The target is a DUF4254 domain-containing protein from an unclassified Blastococcus, possibly just one domain of it.

Target sequence: MADRTPTVVELMAEHTDAFLWNRSPDQQPDDDYVVDPAALGISPELVARLATWNVEWSRRALDLGGPGDRVVEAAAWAREGLRLAHRLQNEFDALGHDIDVRCAHDDDPRPLRERRGP

Starting nanobody (VHH): EVQLVESGGGLVQPGGSLRLSCAASGVTYDIIEVGWFRQAPGKGREFVATHSSYDGRTRTNYADSVKGRFTISRDNAGNSVYLQMNSLRAEDTAVYYCLFRVRLSEGSRRTTLYWGQGTQVTVSS

Backbone model:
């Protein structure tokens, strides 16, 4: 089993408990796509905020969407996701990890390190 | 106008099988995730299964209660999703809804969710 640290991760909400995804170009097709931020040393406070943010996605979709409905990502929720992604990048950098963080809920393609956070 | 049409529900005895289908029309941009959710009478809607596709890589997830019994699949074009339900139990009785997660525009990382109308599955006692 590979103990490999990812080189690219993406913050993306899903209807499960998973929200951080291995997008490293060198990962194998059978590798686990789910990244545990706590195992990489991310602060418990940030881990809890990421988990809460992910639950809010599922809850809004389920509570606000009815049969046949369309549910669009709320702008404020997407902005919070981007803020959390910037913080995640900062914590990885402070820990000495060489990991690029991406946010799936924002369309700016620039690396987060090159952007001013929200 | 994105429209989702579920089919394949019905009445079945415990231990039986059903195959649900959901066909999407009017989809313009990439479908990055499809799924099935269910709602039993008097309960909230709950997760059953998802199939996601990102950069040609796929991932499936199942609720613990259906693992080993249900299989989600998606056609090659990605506009239809299926749920093969085997070894059905009374607790599987619910309205089943398909879900499509679609990009807002070409190349957009942001998405919109579309819910189907639902199809009834009843596992008779």
């Amino acid at each position: 089993m590979a103990d490999r640290t990812p080189t690219v991760v993406e913050l993306m909400a899903e209807h499960t408990d998973a929200f951080l995804w291995n997008r490293s170009p060198d990962q194998q097709p059978d590798d686990d796509y789910v990244v545990d931020p706590a195992a990489l040393g991310i602060s418990p406070e940030l881990v809890a905020r990421l988990a809460t943010w992910n639950v809010e996605w599922s809850r809004r979709a389920l509570d606000l969407g009815g049969p046949g409905d369309r549910v669009v990502e709320a702008a404020a929720w997407a902005r919070e996701g981007l803020r959390l992604a910037h913080r995640l990048q900062n914590e990885f950098d402070a820990l000495g990890h060489d990991i690029d963080v991406r946010c799936a809920h924002d369309d700016d393609p620039r690396p987060l390190r090159e952007r001013r956070g929200p | 106008e994105v429209q989702l049409v579920e089919s394949g529900g019905g009445l079945v005895q415990p231990g039986g099988s059903l195959r649900l289908s959901c066909a999407a029309s009017g989809v313009t941009y990439d479908i990055i995730e499809v799924g099935w959710f269910r709602q039993a009478p008097g309960k909230g809607r709950e997760f059953v299964a998802t199939h996601s596709s990102y950069d040609g890589r796929t991932r499936t997830n199942y609720a613990d209660s259906v693992k080993g019994r249900f299989t989600i699949s998606r056609d090659n074009a990605g506009n239809s999703v299926y749920l093969q339900m085997n070894s059905l139990r009374a607790e599987d009785t619910a309205v089943y809804y398909c879900l499509f997660r679609v990009r807002l525009s070409e190349g957009s990382r942001r998405t919109t969710l579309y819910w189907g109308q639902g199809t009834q599955v009843t596992v008779s006692s």

Numbering is sequential along each chain, with no antibody scheme. The site on the target combines a strand (G68 to V72), a helix face (W57, A61, L62) and loops around E14, Q27 and H105. Every structure and effect here is a prediction, and none rests on a binding measurement.

Each mutant is built on the incumbent, the best design so far, and compared with it. Target residues are labelled as such; all others are the binder's.

## Mutant 1: R110L

R110 in CDR3 rests against target H105. With leucine there, predicted affinity is about unchanged, and the starting design stays. L110 touches target H105, D106 and D107, while T111 loses its backbone hydrogen bond to target E73, so the changes may cancel.

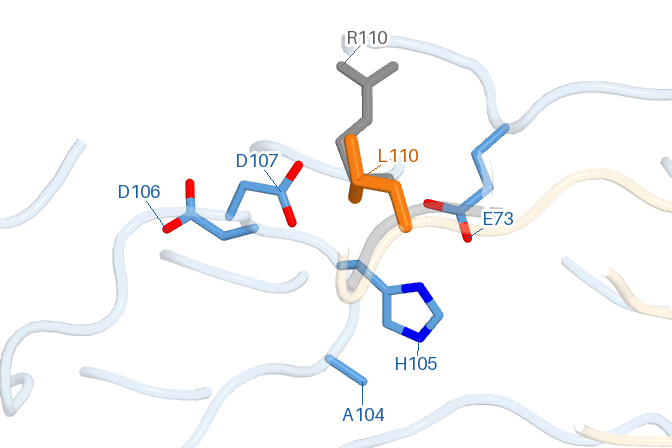
R110L near target E73 and H105 to D107, with the old side chain gray, the new one orange and target residues blue. Here and below, any dashes link polar atoms that lie close in one sampled model; some don't hold up in repeat predictions, and the text doesn't count them.

## Mutant 2: T111D, T112V

In CDR3, T111 hydrogen-bonds to target E73 and T112 lies against target R70. The pair gives a predicted gain and becomes the incumbent. V112 reaches target V72 as well as R70, and D111 pairs backbone to backbone with target E73, despite their like charges. A snugger fit along the strand plausibly helps, though neither mutation can be credited alone.

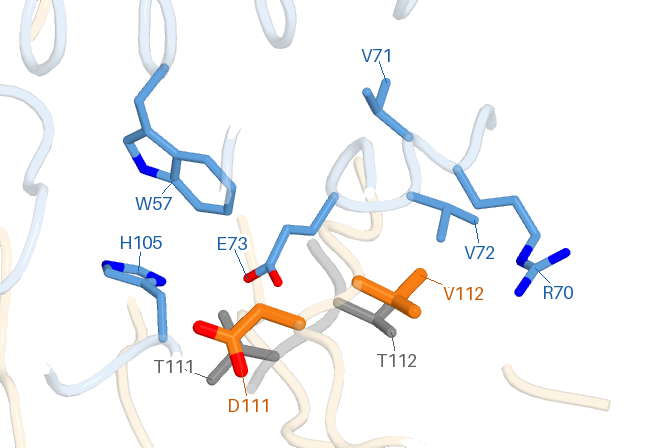
T111D and T112V beside target R70, V71, V72 and E73.

## Mutant 3: E33Y

E33 in CDR1 sits close to another acid, target E14. The tyrosine mutant outperforms in silico and is carried forward. Y33 packs against target E14 and H15 and hydrogen-bonds to target H15 and W57. It likely both relieves repulsion and fills the space with a ring whose hydroxyl finds partners.

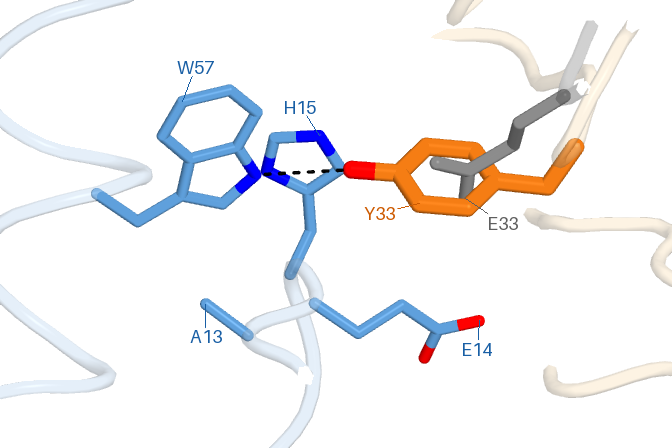
E33Y with target E14, H15 and W57.

## Mutant 4: R101K, L113I

In CDR3, R101 lies on target W57 and hydrogen-bonds to target H105 and the A13 backbone, while L113 contacts target W57, A61 and V71. The result is a large predicted loss. K101 trades both hydrogen bonds for a salt bridge to target E73, and I113 no longer reaches target A61. Either could be responsible, even though both swaps look conservative.

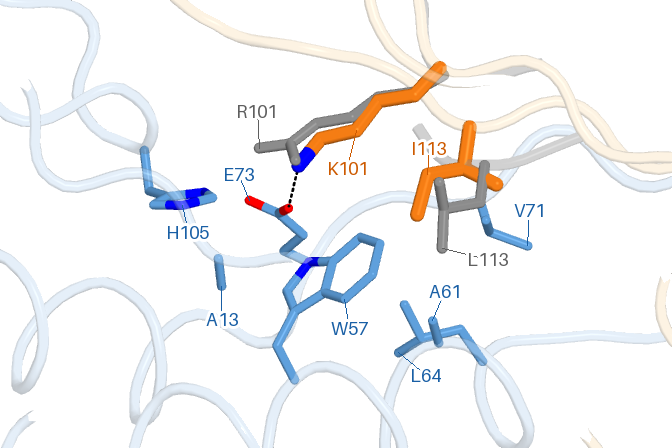
R101K and L113I among target A13, W57, A61, E73 and H105.

## Mutant 5: T58S, R59Y

In CDR2, T58 has no lasting contact, and R59 leans on target W21, Y33 and V34. Predicted affinity increases, making this the incumbent. Y59 hydrogen-bonds to target Q27 and the N22 backbone and packs against target R23 and Y33. S58 only grazes target Y33, so the tyrosine is the likelier contributor, though it is not tested alone.

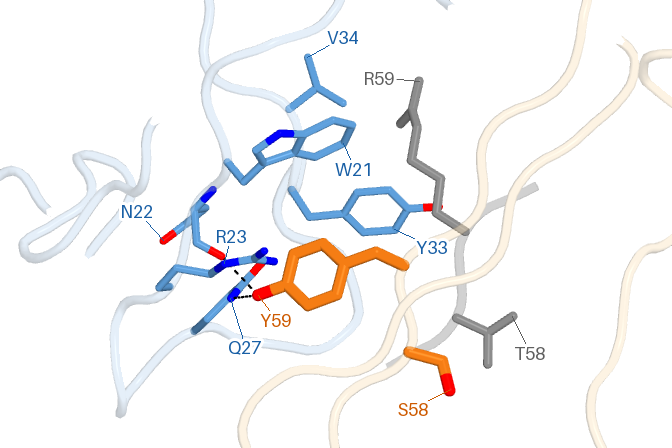
T58S and R59Y near target N22, R23, Q27 and Y33.

## Mutant 6: T50S, R101H

T50 in CDR2 packs against and hydrogen-bonds to target E14, and R101 links target A13, W57 and H105. This is a much poorer predicted binder. S50 keeps only the hydrogen bond. H101 bonds to target H15 instead of A13 and H105, and binder Y33 loses its bonds to target H15 and W57. Histidine may be too short to replace arginine here.

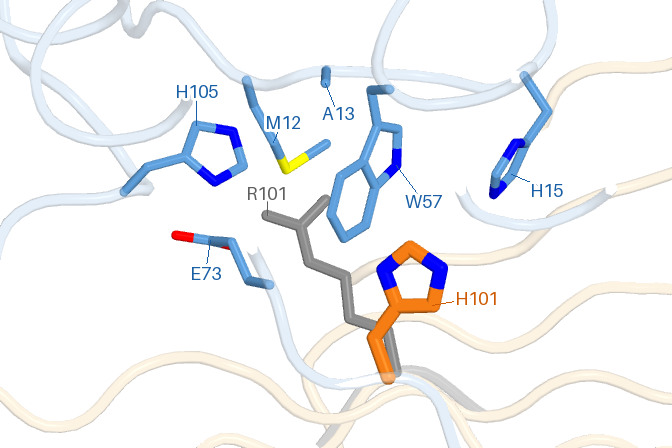
R101H with target A13, H15, W57 and H105.

## Mutant 7: V112E

V112 sits against target R70 and V72. With glutamate, predicted affinity decreases sharply. E112 keeps both contacts and adds a salt bridge to target R70, so local contacts don't explain the drop. Glutamate may suit strand pairing less than a beta-branched residue does, and binder Y33 and T60 also lose hydrogen bonds.

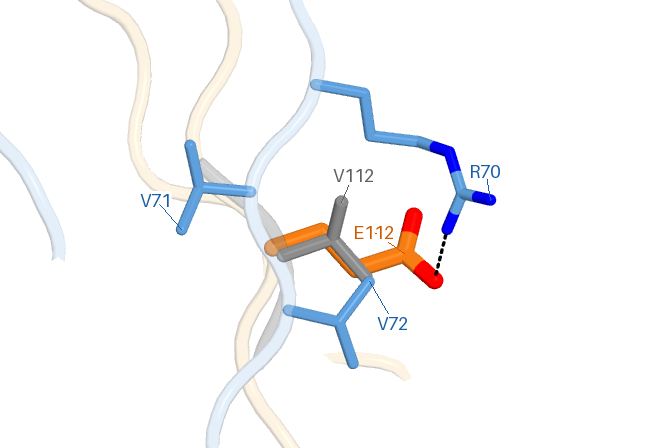
V112E beside target R70, V71 and V72.

## Mutant 8: R109K, V112H

R109 in CDR3 touches target D107 and bonds to it through its backbone, while V112 covers target R70 and V72. The mutant underperforms badly in silico. K109 loses that bond and sits near the likewise positive target R102. H112 hydrogen-bonds to target R70 but leaves V72. Both changes could hurt.

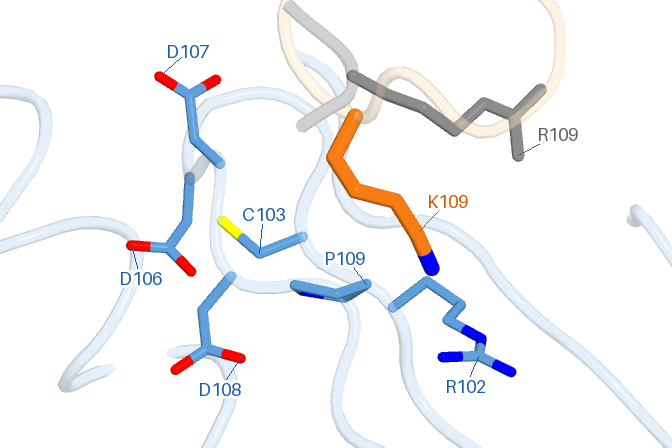
R109K near target R102, D107 and P109, with the old binder laid onto the new pose.

## Mutant 9: R101I

R101, which joins target A13, W57 and H105, changes alone this time. The predicted loss is large, and the model cannot place the binder with confidence. Isoleucine lacks the reach and hydrogen-bonding groups of arginine, which suggests those features also mattered in the lysine and histidine mutants.

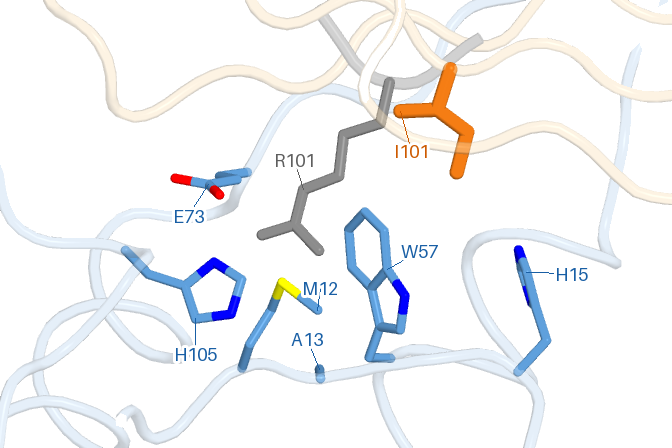
R101I with target A13, W57 and H105.

## Mutant 10: Y59R, L113E

Y59 bonds to target N22 and Q27, and L113 packs on the helix at target W57 and A61. Predicted affinity decreases. R59 gives up those bonds for a salt bridge with target E14. E113 keeps its backbone pairing with target V71 but leaves target A61 and bonds to target H15. Losing the tyrosine or charging a hydrophobic spot could each account for it.

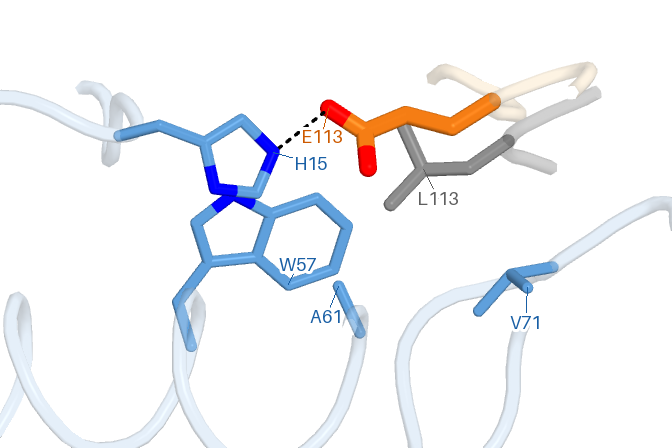
L113E among target H15, W57, A61 and V71.

## Mutant 11: Y33G, D111L

Y33 engages target E14, H15 and W57, and D111 lies against target E73. Together the mutations make a far poorer predicted binder. G33 has no stable contact, whereas L111 keeps the backbone pairing and removes a charge clash. The missing ring is therefore the stronger suspect.

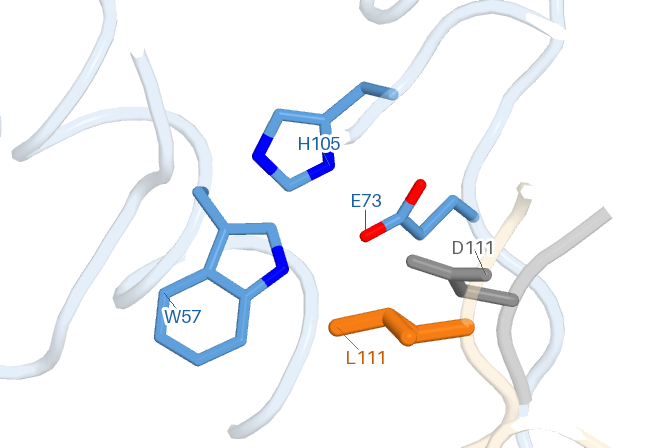
D111L near target W57, E73 and H105.

## Mutant 12: R103Y, R110D

Both CDR3 arginines hydrogen-bond to target backbone, R103 at A104 and R110 at E73, and R110 also touches target V72. A large predicted loss follows. Y103 just brushes target A104, and D110 lands near the acidic target E73 and D107. Repulsion may add to the cost of the lost bonds.

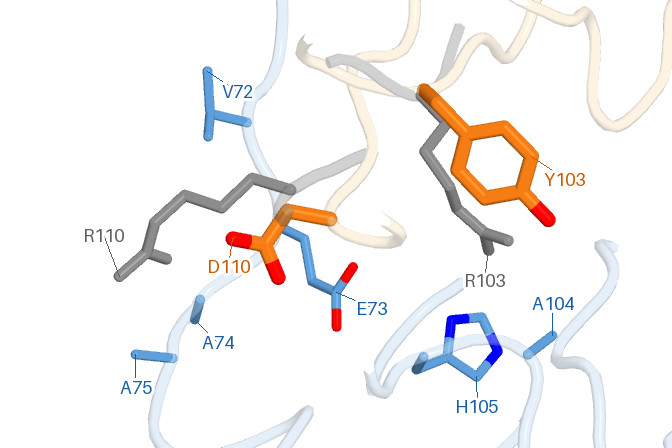
R103Y and R110D near target V72, E73 and A104.

## Mutant 13: Y33M, D55G

Y33 hydrogen-bonds to target H15 and W57, while D55 in CDR2 makes no persistent contact. Predicted affinity decreases steeply. M33 only skims target E14 and H15, and G55 stays out of contact. Hydrophobic bulk seems no substitute for tyrosine, although glycine could also loosen CDR2.

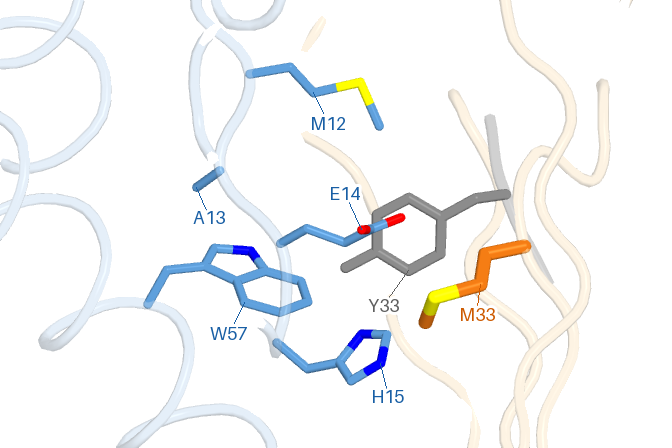
Y33M with target E14, H15 and W57.

## Mutant 14: Y33S

Here Y33, set against target E14, H15 and W57, is replaced on its own. The serine version underperforms by a wide margin in silico. S33 scarcely reaches target E14 and makes neither hydrogen bond. A hydroxyl apparently needs the ring to position it and supply packing.

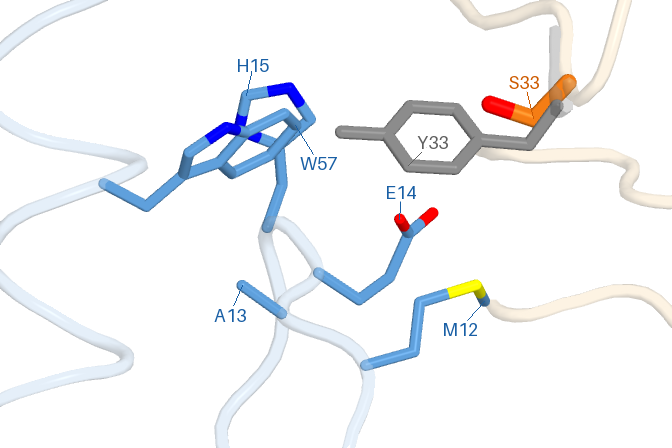
Y33S with target E14, H15 and W57.

## Mutant 15: R103Y

R103 has one contact, its hydrogen bond to the target A104 backbone. Changing it alone brings a large predicted loss. Y103 finds no steady partner, and binder Y33 loses its bond to target W57. The arginine may help hold CDR3 in place, and this mutation could explain mutant 12 without R110D.

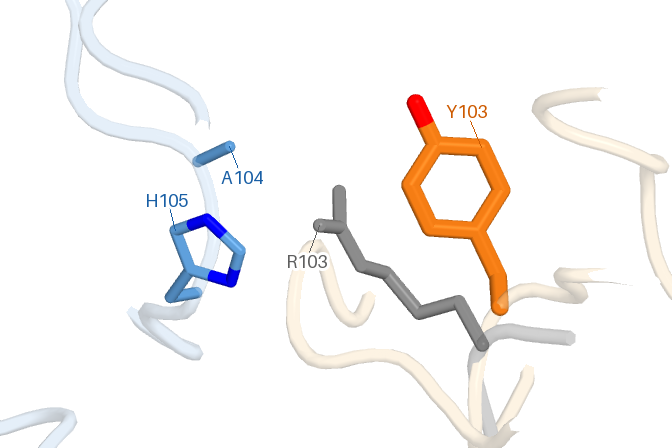
R103Y near target A104 and H105.

## Mutant 16: Y54A, R101K

Y54 in CDR2 packs against target R23 and hydrogen-bonds to target R102, and R101 spans target A13, W57 and H105. This mutant is a much poorer predicted binder. A54 retains only the target R23 contact, and K101 again swaps its hydrogen bonds for a salt bridge to target E73. Their shares can't be separated, but keeping the positive charge again appears insufficient.

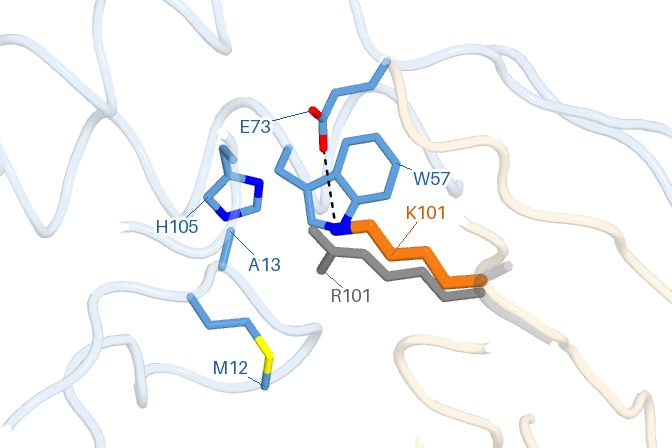
R101K among target A13, W57, E73 and H105.

## What the target wants

The best design is mutant 5, carrying E33Y, T58S, R59Y, T111D and T112V. It is a far better predicted binder than the start, with a confidently modelled interface.

Final sequence: EVQLVESGGGLVQPGGSLRLSCAASGVTYDIIYVGWFRQAPGKGREFVATHSSYDGRSYTNYADSVKGRFTISRDNAGNSVYLQMNSLRAEDTAVYYCLFRVRLSEGSRRDVLYWGQGTQVTVSS

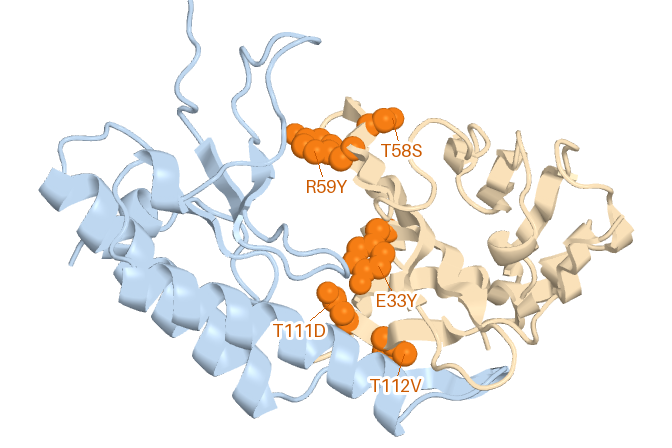
The final complex, with the target pale blue, the binder pale orange and side chains that differ from the start as orange spheres.

The predictions favor a binder that pairs backbones with the target strand, through D111, L113, W115 and G116, while L113 and W115 cover the helix. Valine suits position 112, over target R70 and V72.

The clearest side-chain preferences, each backed by a single mutation, are that valine, tyrosine at 33 against target E14, H15 and W57, and arginine at 101 and 103 to reach the target backbone. Tyrosine at 59 and leucine at 113 are also favored, on evidence from paired mutations only. Position 110 tolerates leucine in the starting design.

The predictions argue against shrinking Y33, replacing either of those arginines, or putting acids at 33, 112 and probably 113. They also warn against chasing salt bridges: every mutant whose new side chain forms one underperforms in silico.